A nanobody against a bacterial DUF5615 domain-containing protein

The starting design is a 115-residue nanobody (VHH) that sits across helices, strands and loops of a bacterial DUF5615 domain-containing protein. Every structure and binding outcome here is computed, and nothing has been measured.

Target sequence: MKFVIDMNLPASWIQTLKAAGFEAIHWSHVGPGNAKDVEIIAWAGEHGYIILTHDLDFSRIMALTTDNGPSVVQIRTPKVLPEFIGDAVVSVLERYRMQLEAGAIMAIDLRGARIRLLPIKKQ

Starting design: QVQLQESGGGLVQPGGSLRLSCAASGSISSIGFVGWYRQPPGKQREWVATINSRGSTLYADSVKGRFAISRDNAKNTVYLQMNDLKPEDTAVYYCNAADGSSSSWGQGTQVTVSS

The two are predicted to dock like this:
């Protein structure tokens, strides 16, 4: 799996994901730091990346995703440093590999993960 | 899934202390997070404190400096030491053990802080 890490997460996530056997880049290596969410989502979908993010508006993420992705993993914990949450995030990413490769939106908090398969159904 | 049982709740005066215990039915050494949550009367359940498998701790702002979470892997137990208790700490306290994908809840223990 290939991950693009949003500007709102520390670049230290690159090494944590790479150590777990994933490919990872930080958005600062791709485009401008002030890029709009629609630009990041479009780029990730075009290049086959899963977005790792923190503190995005979930309704906005759902409105901007397409039937085929990109997949988005949202970290919703008070502390987002890999030293605290990294092992749990990696475990969840491995557990839901098939869903994330097929297209899903996931939120991870201190109690676990919530996953919704794309496309997001109305009602 | 580990089963969890909270204990140590009770009635205490303001300024008092209690220690809550969360006993697990199995090993907690590899469990990613063990946390305490509380549900005050008529309110939604809120996060209190969490300890990860490496012993790092995190606290809600409302309890920082008064509460301390710890774990004893040999006893399969997580503790919440509550000091300088206030009436607003009155709640049912729940333990949660999460492996990153799912979690288990205990049944809760009542803490009442009243004069």
């Amino acid at each position: 799996m290939k991950f693009v890490i949003d500007m709102n997460l520390p670049a230290s996530w690159i090494q944590t994901l790479k150590a777990a056997g994933f490919e990872a880049i930080h958005w600062s290596h791709v485009g401008p730091g002030n890029a709009k969410d629609v630009e990041i989502i479009a780029w990730a979908g075009e290049h086959g990346y899963i977005i790792l993010t923190h503190d995005l508006d979930f309704s906005r993420i759902m409105a901007l995703t397409t039937d085929n992705g990109p997949s988005v993993v949202q970290i919703r914990t008070p502390k987002v440093l890999p030293e605290f949450i990294g092992d749990a995030v990696v475990s969840v990413l491995e557990r839901y590999r098939m869903q994330l490769e097929a297209g899903a939106i996931m939120a991870i908090d201190l109690r676990g993960a919530r996953i919704r398969l794309l496309p997001i159904k109305k009602q | 899934q580990v089963q969890l049982q909270e204990s140590g709740g009770g009635l205490v005066q303001p300024g008092g202390s209690l220690r809550l215990s969360c006993a697990a039915s199995g090993s907690i050494s590899s469990i990613g997070f063990v946390g305490w949550y509380r549900q005050p009367p008529g309110k939604q359940r809120e996060w209190v404190a969490t300890i990860n498998s490496r012993g790092s701790t995190l606290y809600a702002d409302s309890v920082k400096g008064r509460f301390a979470i710890s774990r004893d892997n040999a006893k399969n137990t997580v503790y919440l030491q509550m000091n300088d208790l206030k009436p607003e700490d009155t709640a049912v306290y729940y333990c949660n053990a999460a492996d990153g994908s799912s979690s288990s809840w205990g049944q809760g223990t009542q803490v009442t802080v009243s004069s």

Numbering is sequential along each chain and follows no antibody scheme. Phe33 in the binder's CDR1 rests on a hydrophobic patch of target Phe84, Ile85, Ala88 and Leu110. In CDR2, Asn52, Ser56 and Leu58 gather around target Phe84, while Arg54 pairs with target Asp87. CDR3 runs past target Arg95, Arg111 and Ala113. From the framework, Tyr37 and Trp105 lie against target Arg111, and Trp47 against target Pro78 and Leu110. Each candidate is made from, and compared with, the best design so far, called the parent.

The first candidate, A98K, is predicted to bind more weakly. Binder Ala98 lies against target Arg111, and with lysine there is no reliable pose. A long, positive side chain may fit poorly beside that arginine.

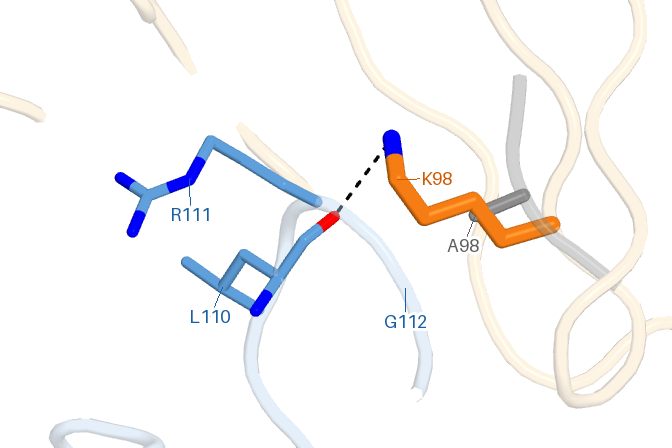
A98K beside target Leu110, Arg111 and Gly112, with the old side chain gray, the new one orange and target residues blue. The close-ups each come from a single predicted structure, whose polar contacts are dashed; the text follows the consensus of the predictions, so the two can differ.

S101M with S102L comes out ahead in the prediction and becomes the parent. Binder Ser101 touched target Arg95 and shared a backbone hydrogen bond with Ala113. Met101 instead lies against target Tyr96, Ala113 and Ile115, while Leu102 finds no steady partner. Binder Arg45 also loses its like-charge approach to target Arg111, and binder Ser103 stops packing against that residue. The methionine's hydrophobic contact is a plausible source of the gain, though neither change is tested alone.

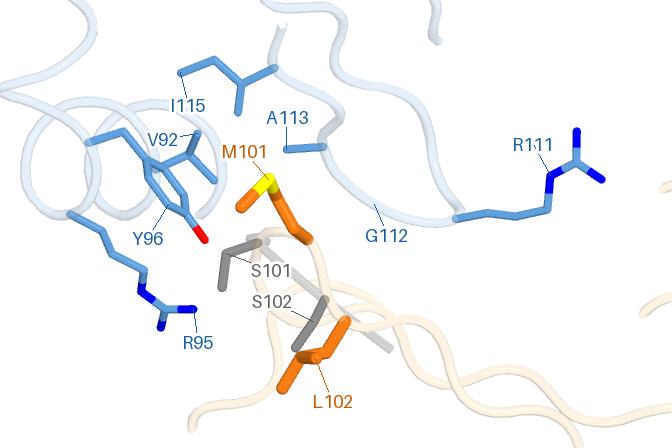
S101M and S102L with target Arg95, Tyr96, Arg111, Ala113 and Ile115.

N52D is far inferior by the score. Binder Asn52 both touches target Phe84 and hydrogen bonds to its backbone, whereas the aspartate variant cannot be placed with confidence. Aspartate has nearly the same shape, which points to the missing amide donor or the new negative charge as the cause.

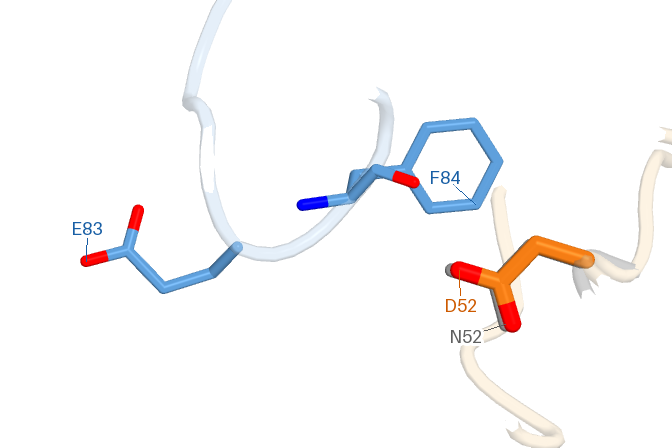
N52D overlaid on the parent's pose, near target Glu83 and Phe84.

Combining T50M and N52Y gives much weaker predicted binding. In the parent, Thr50 touches target Leu110 and Asn52 holds the backbone of target Phe84. The candidate has no dependable pose, perhaps because two larger side chains crowd this surface and the amide is gone.

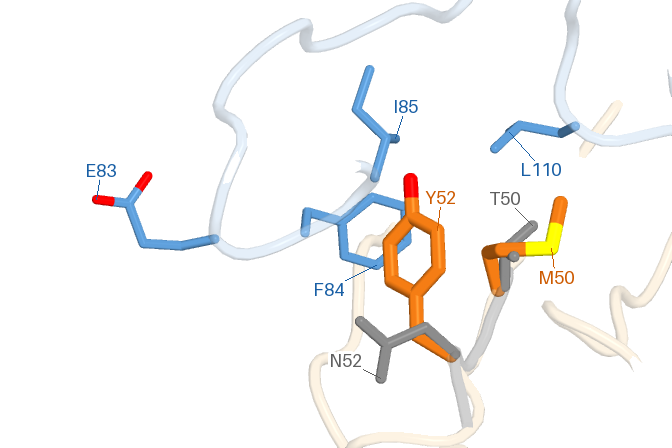
T50M and N52Y overlaid on the parent's pose, with target Phe84, Ile85 and Leu110.

S56T with S103R comes out far behind in the prediction. The parent's Ser56 touches target Phe84, and its Ser103 hydrogen bonds to the backbone of target Arg111. No convincing pose remains. Putting one arginine beside another seems the harsher change, but the two effects cannot be separated.

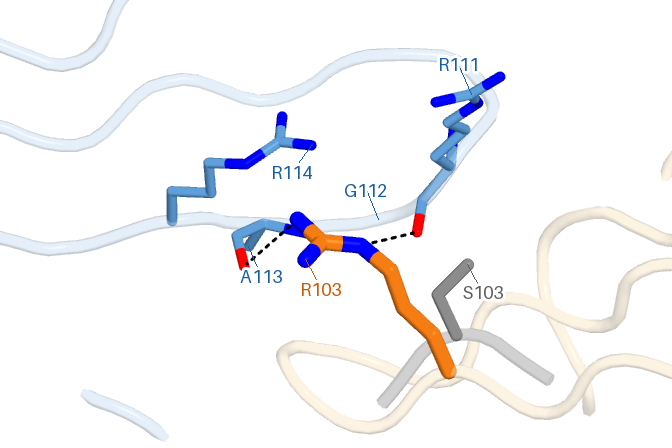
S103R with target Arg111, Gly112, Ala113 and Arg114.

The pair S53D and G100A is predicted to bind much more weakly, and its placement is uncertain. In the parent, Ser53 grazes target Asp87 and Gly100 shares a backbone hydrogen bond with target Ala113. Repulsion between the aspartates could contribute, as could a less flexible CDR3.

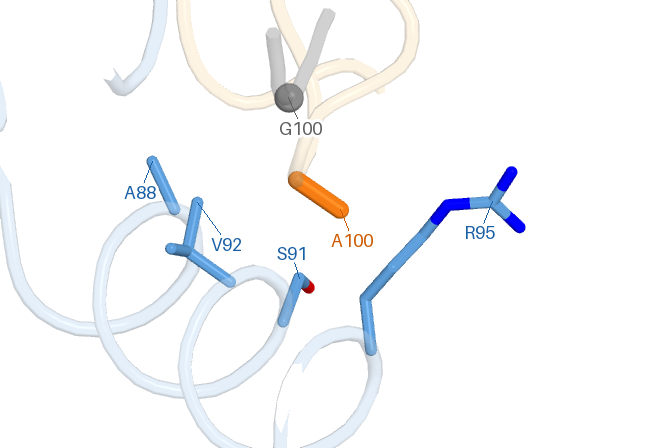
G100A with target Ala88, Ser91, Val92 and Arg95.

F33P with N96S is far inferior by the score and yields no trustworthy pose. Binder Asn96 only brushes target Leu110 and Arg111, while Phe33 covers the hydrophobic patch. Losing that ring to a backbone-constraining proline is the likelier explanation.

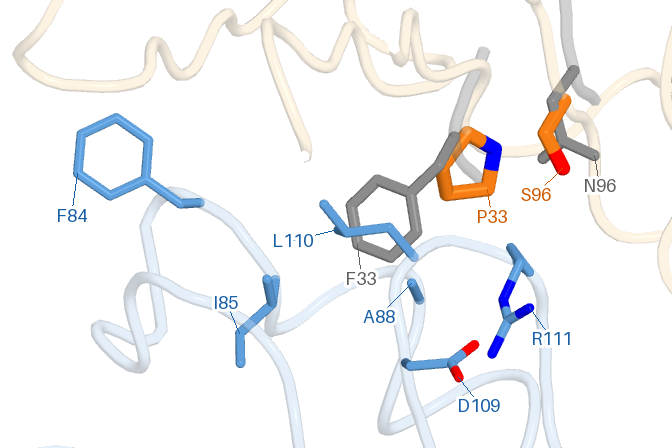
F33P and N96S with target Phe84, Ile85, Ala88, Leu110 and Arg111.

L58I with L102F comes out about level in the prediction, so the parent stays. Binder Ile58 keeps the leucine's contacts with target Lys79 and Phe84 and adds Leu110, and binder Phe102 just reaches target Arg111. Both hydrophobic swaps appear tolerated, with no net benefit.

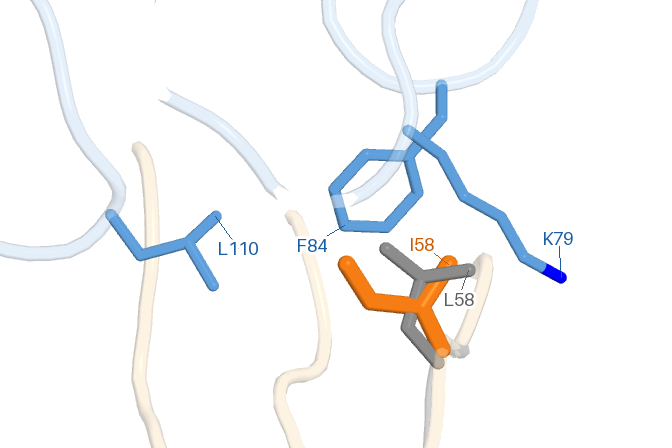
L58I with target Lys79, Phe84 and Leu110.

With F33P and G100S, the candidate falls far behind in the prediction. The changes affect both the ring on the hydrophobic patch and the residue bonded to target Ala113, and no clear pose emerges. Proline at binder position 33 has now fared badly with different partners, which makes it the main suspect.

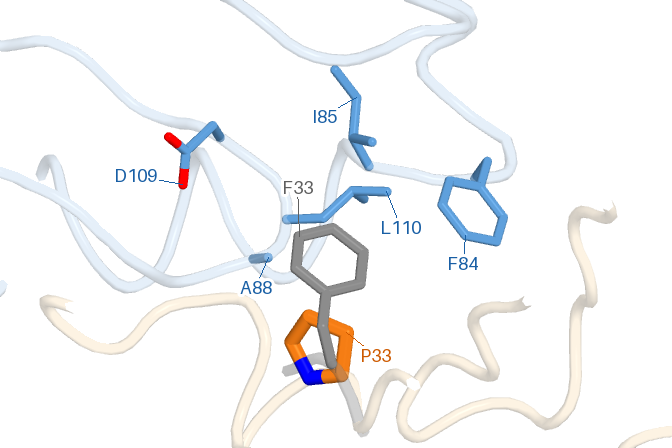
F33P overlaid on the parent's pose, with target Phe84, Ile85, Ala88 and Leu110.

S103L alone is predicted to bind much more weakly, with no settled pose. Leucine lacks the hydroxyl that binder Ser103 offers to the backbone of target Arg111, and it needs more room. This position appears to call for a small hydrogen-bonding side chain.

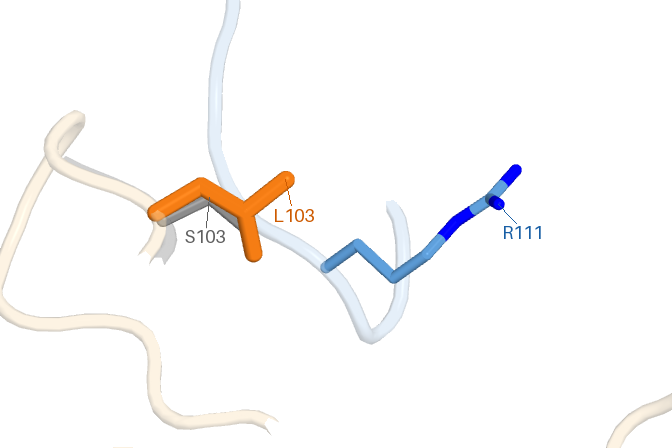
S103L overlaid on the parent's pose, beside target Arg111.

S53R with G100L is inferior by the score. Binder Arg53 only skims target Asp87 and Ser91. Leu100 keeps the backbone bond to target Ala113 and adds contact with Ser91, Val92 and Arg95, so a side chain can fit here. Binder Met101 also reaches target Arg114, but Ser103 loses its hydrogen bond to target Arg111, which may outweigh the added packing.

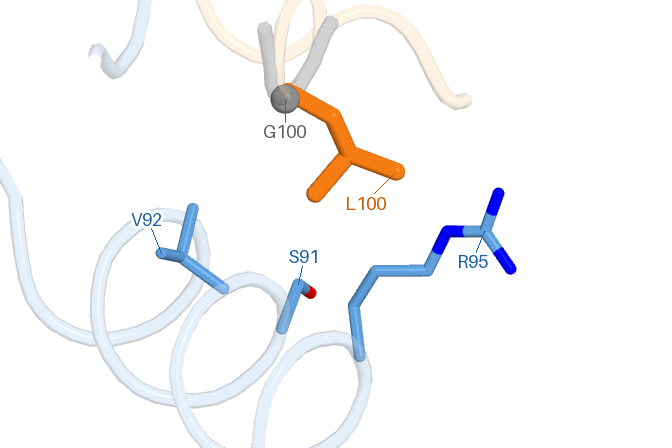
G100L with target Ser91, Val92 and Arg95.

S56Q with D99Q is predicted to bind more tightly, and both changes are carried forward. Binder Gln56 lies against target Phe84, as the serine did. Binder Asp99 had a salt bridge to target Arg95, whereas Gln99 merely grazes target Ser91. The contacts do not explain the gain, though they suggest that this salt bridge is dispensable.

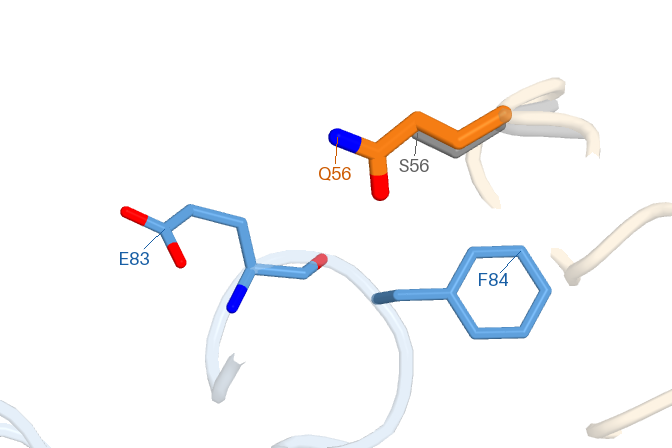
S56Q with target Glu83 and Phe84.

Against this new parent, N52Y with S103D comes out far behind in the prediction and has no reliable placement. Both changes replace side chains that hydrogen bond to the target backbone, at Phe84 and Arg111. The result agrees with the single changes at these binder positions.

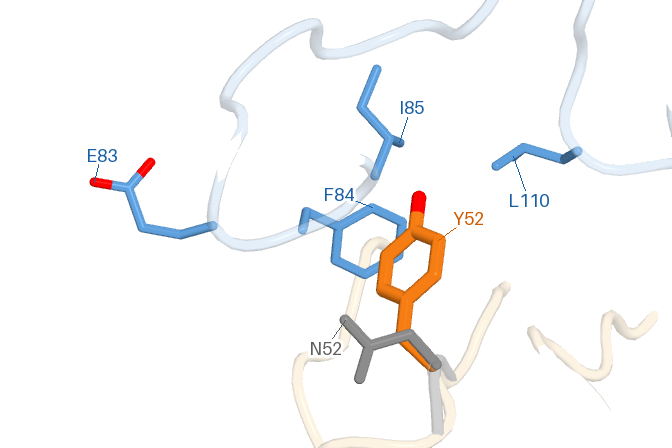
N52Y overlaid on the parent's pose, with target Glu83, Phe84, Ile85 and Leu110.

F33Y with G100P is far inferior by the score, leaving the pose unresolved. Tyrosine brings a polar hydroxyl to the hydrophobic patch. Proline removes the backbone NH at binder position 100 and could disturb the pairing with target Ala113. Either might be responsible.

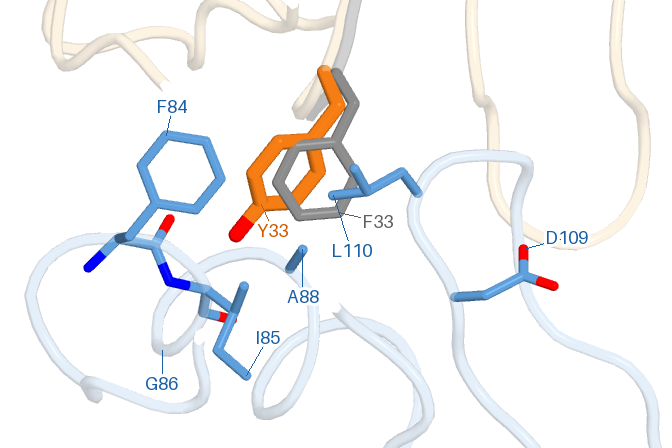
F33Y overlaid on the parent's pose, with target Phe84, Ile85, Gly86, Ala88 and Leu110.

Paired with L102T, F33Y again gives much weaker predicted binding and no credible pose. Binder Leu102 hardly touches target Arg111, and serine and phenylalanine have both been accommodated in its place. Suspicion therefore falls on the tyrosine, whose hydroxyl may be costly to bury.

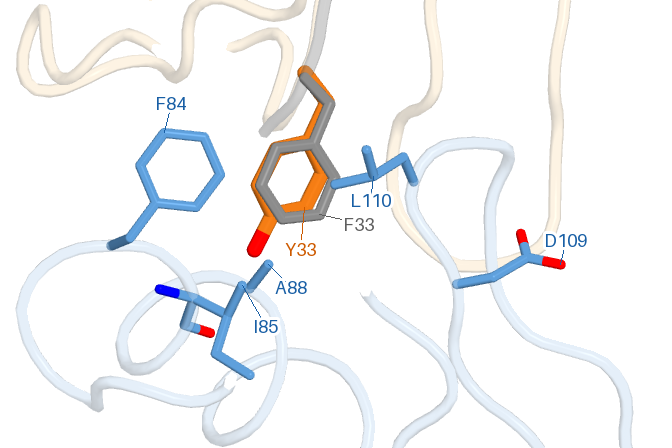
F33Y overlaid on the parent's pose, with target Phe84, Ile85, Ala88, Asp109 and Leu110.

R54F comes out far behind in the prediction. Binder Arg54 forms a salt bridge with target Asp87 that phenylalanine cannot make, and the candidate finds no firm position. Unlike the bridge to target Arg95, this one appears important.

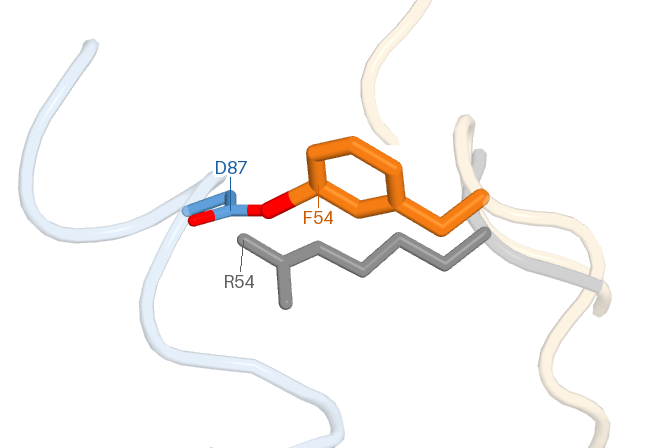
R54F beside target Asp87.

The candidate with F33Q and M101L is far inferior by the score, and its pose is in doubt. Glutamine puts a polar amide where the binder's ring covered the hydrophobic patch. Branched leucine may also fit target Tyr96, Ala113 and Ile115 less well than flexible methionine does, but its share is unknown.

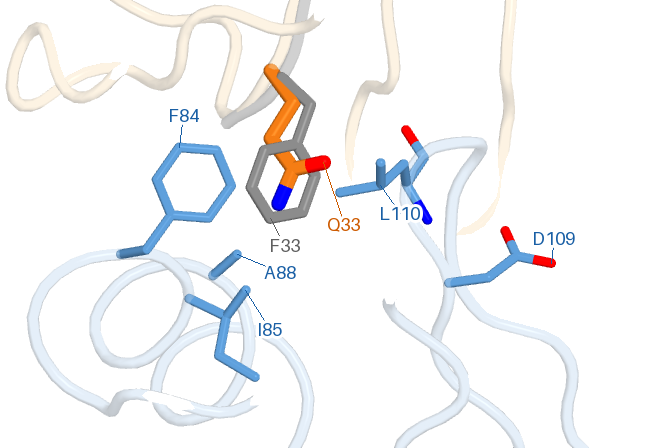
F33Q overlaid on the parent's pose, with target Phe84, Ile85, Ala88 and Leu110.

G32S is superior by the score and becomes the parent. Binder Gly32 had no consistent contact, and the serine lightly touches target Ala88. So small a contact hardly explains the gain. Serine may steady CDR1 next to Phe33, since it allows fewer backbone conformations than glycine.

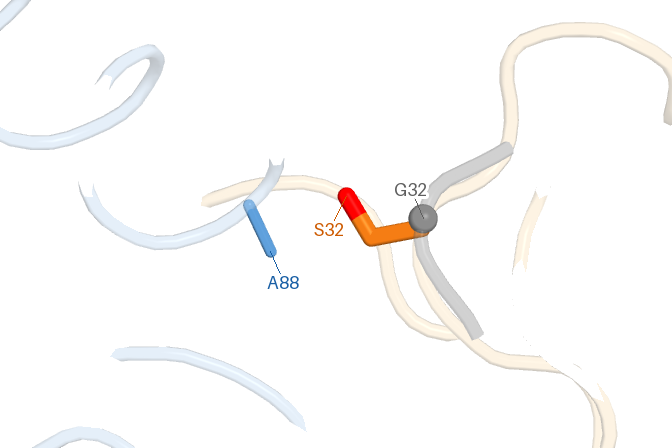
G32S beside target Ala88.

N52S with N96L is predicted to bind much more weakly. Binder Ser52 still touches target Phe84 but makes no hydrogen bond to its backbone, and Leu96 presses against target Arg111, which the asparagine only brushed. The binder shifts, parting its Trp47 from target Pro78 and breaking the bond from its Ser103 to target Arg111. Either the shorter side chain at 52 or the new packing at 96 could drive the shift.

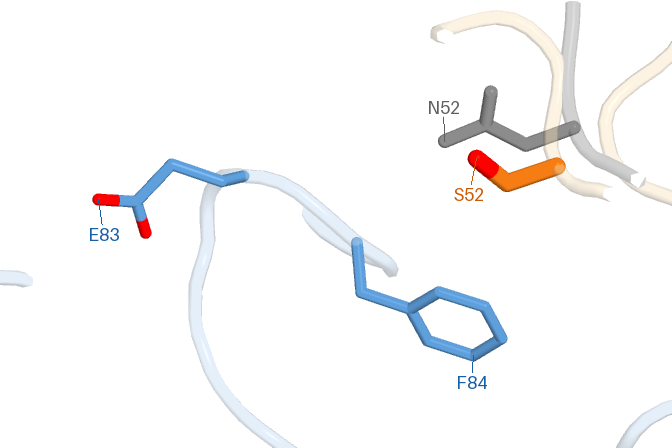
N52S with target Glu83 and Phe84.

The best design overall carries G32S, S56Q, D99Q, S101M and S102L. It comes out far ahead of the start in the prediction, and its interface is modelled with moderate confidence.

Final design: QVQLQESGGGLVQPGGSLRLSCAASGSISSISFVGWYRQPPGKQREWVATINSRGQTLYADSVKGRFAISRDNAKNTVYLQMNDLKPEDTAVYYCNAAQGMLSSWGQGTQVTVSS

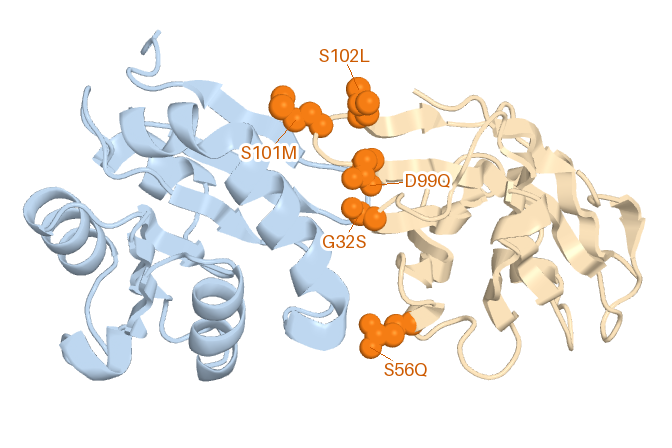
The whole final complex, with the target pale blue, the binder pale orange and side chains that differ from the start as orange spheres.

The predictions favor a binder that covers the target's patch of Phe84, Ile85, Ala88 and Leu110 with a nonpolar ring, Phe33, although that position was only changed alongside others. Binder Trp47, Thr50 and Leu58 extend the cover, while Tyr37, a small Ala98 and Trp105 surround target Arg111. Single changes support three polar anchors on the binder: the Asn52 amide at the backbone of target Phe84, the Ser103 hydroxyl at the backbone of target Arg111, and the positive Arg54 at target Asp87.

They also favor serine at binder position 32, glutamines at 56 and 99 taken together, and a flexible hydrophobic Met101, introduced with Leu102, reaching target Tyr96 and Ile115. Binder positions 58 and 102 accept some hydrophobic variation, and Gly100 remains the preferred backbone partner for target Ala113. The predictions argue against polar residues or proline at binder position 33, lysine at 98, and extra packing that comes at the cost of a polar anchor.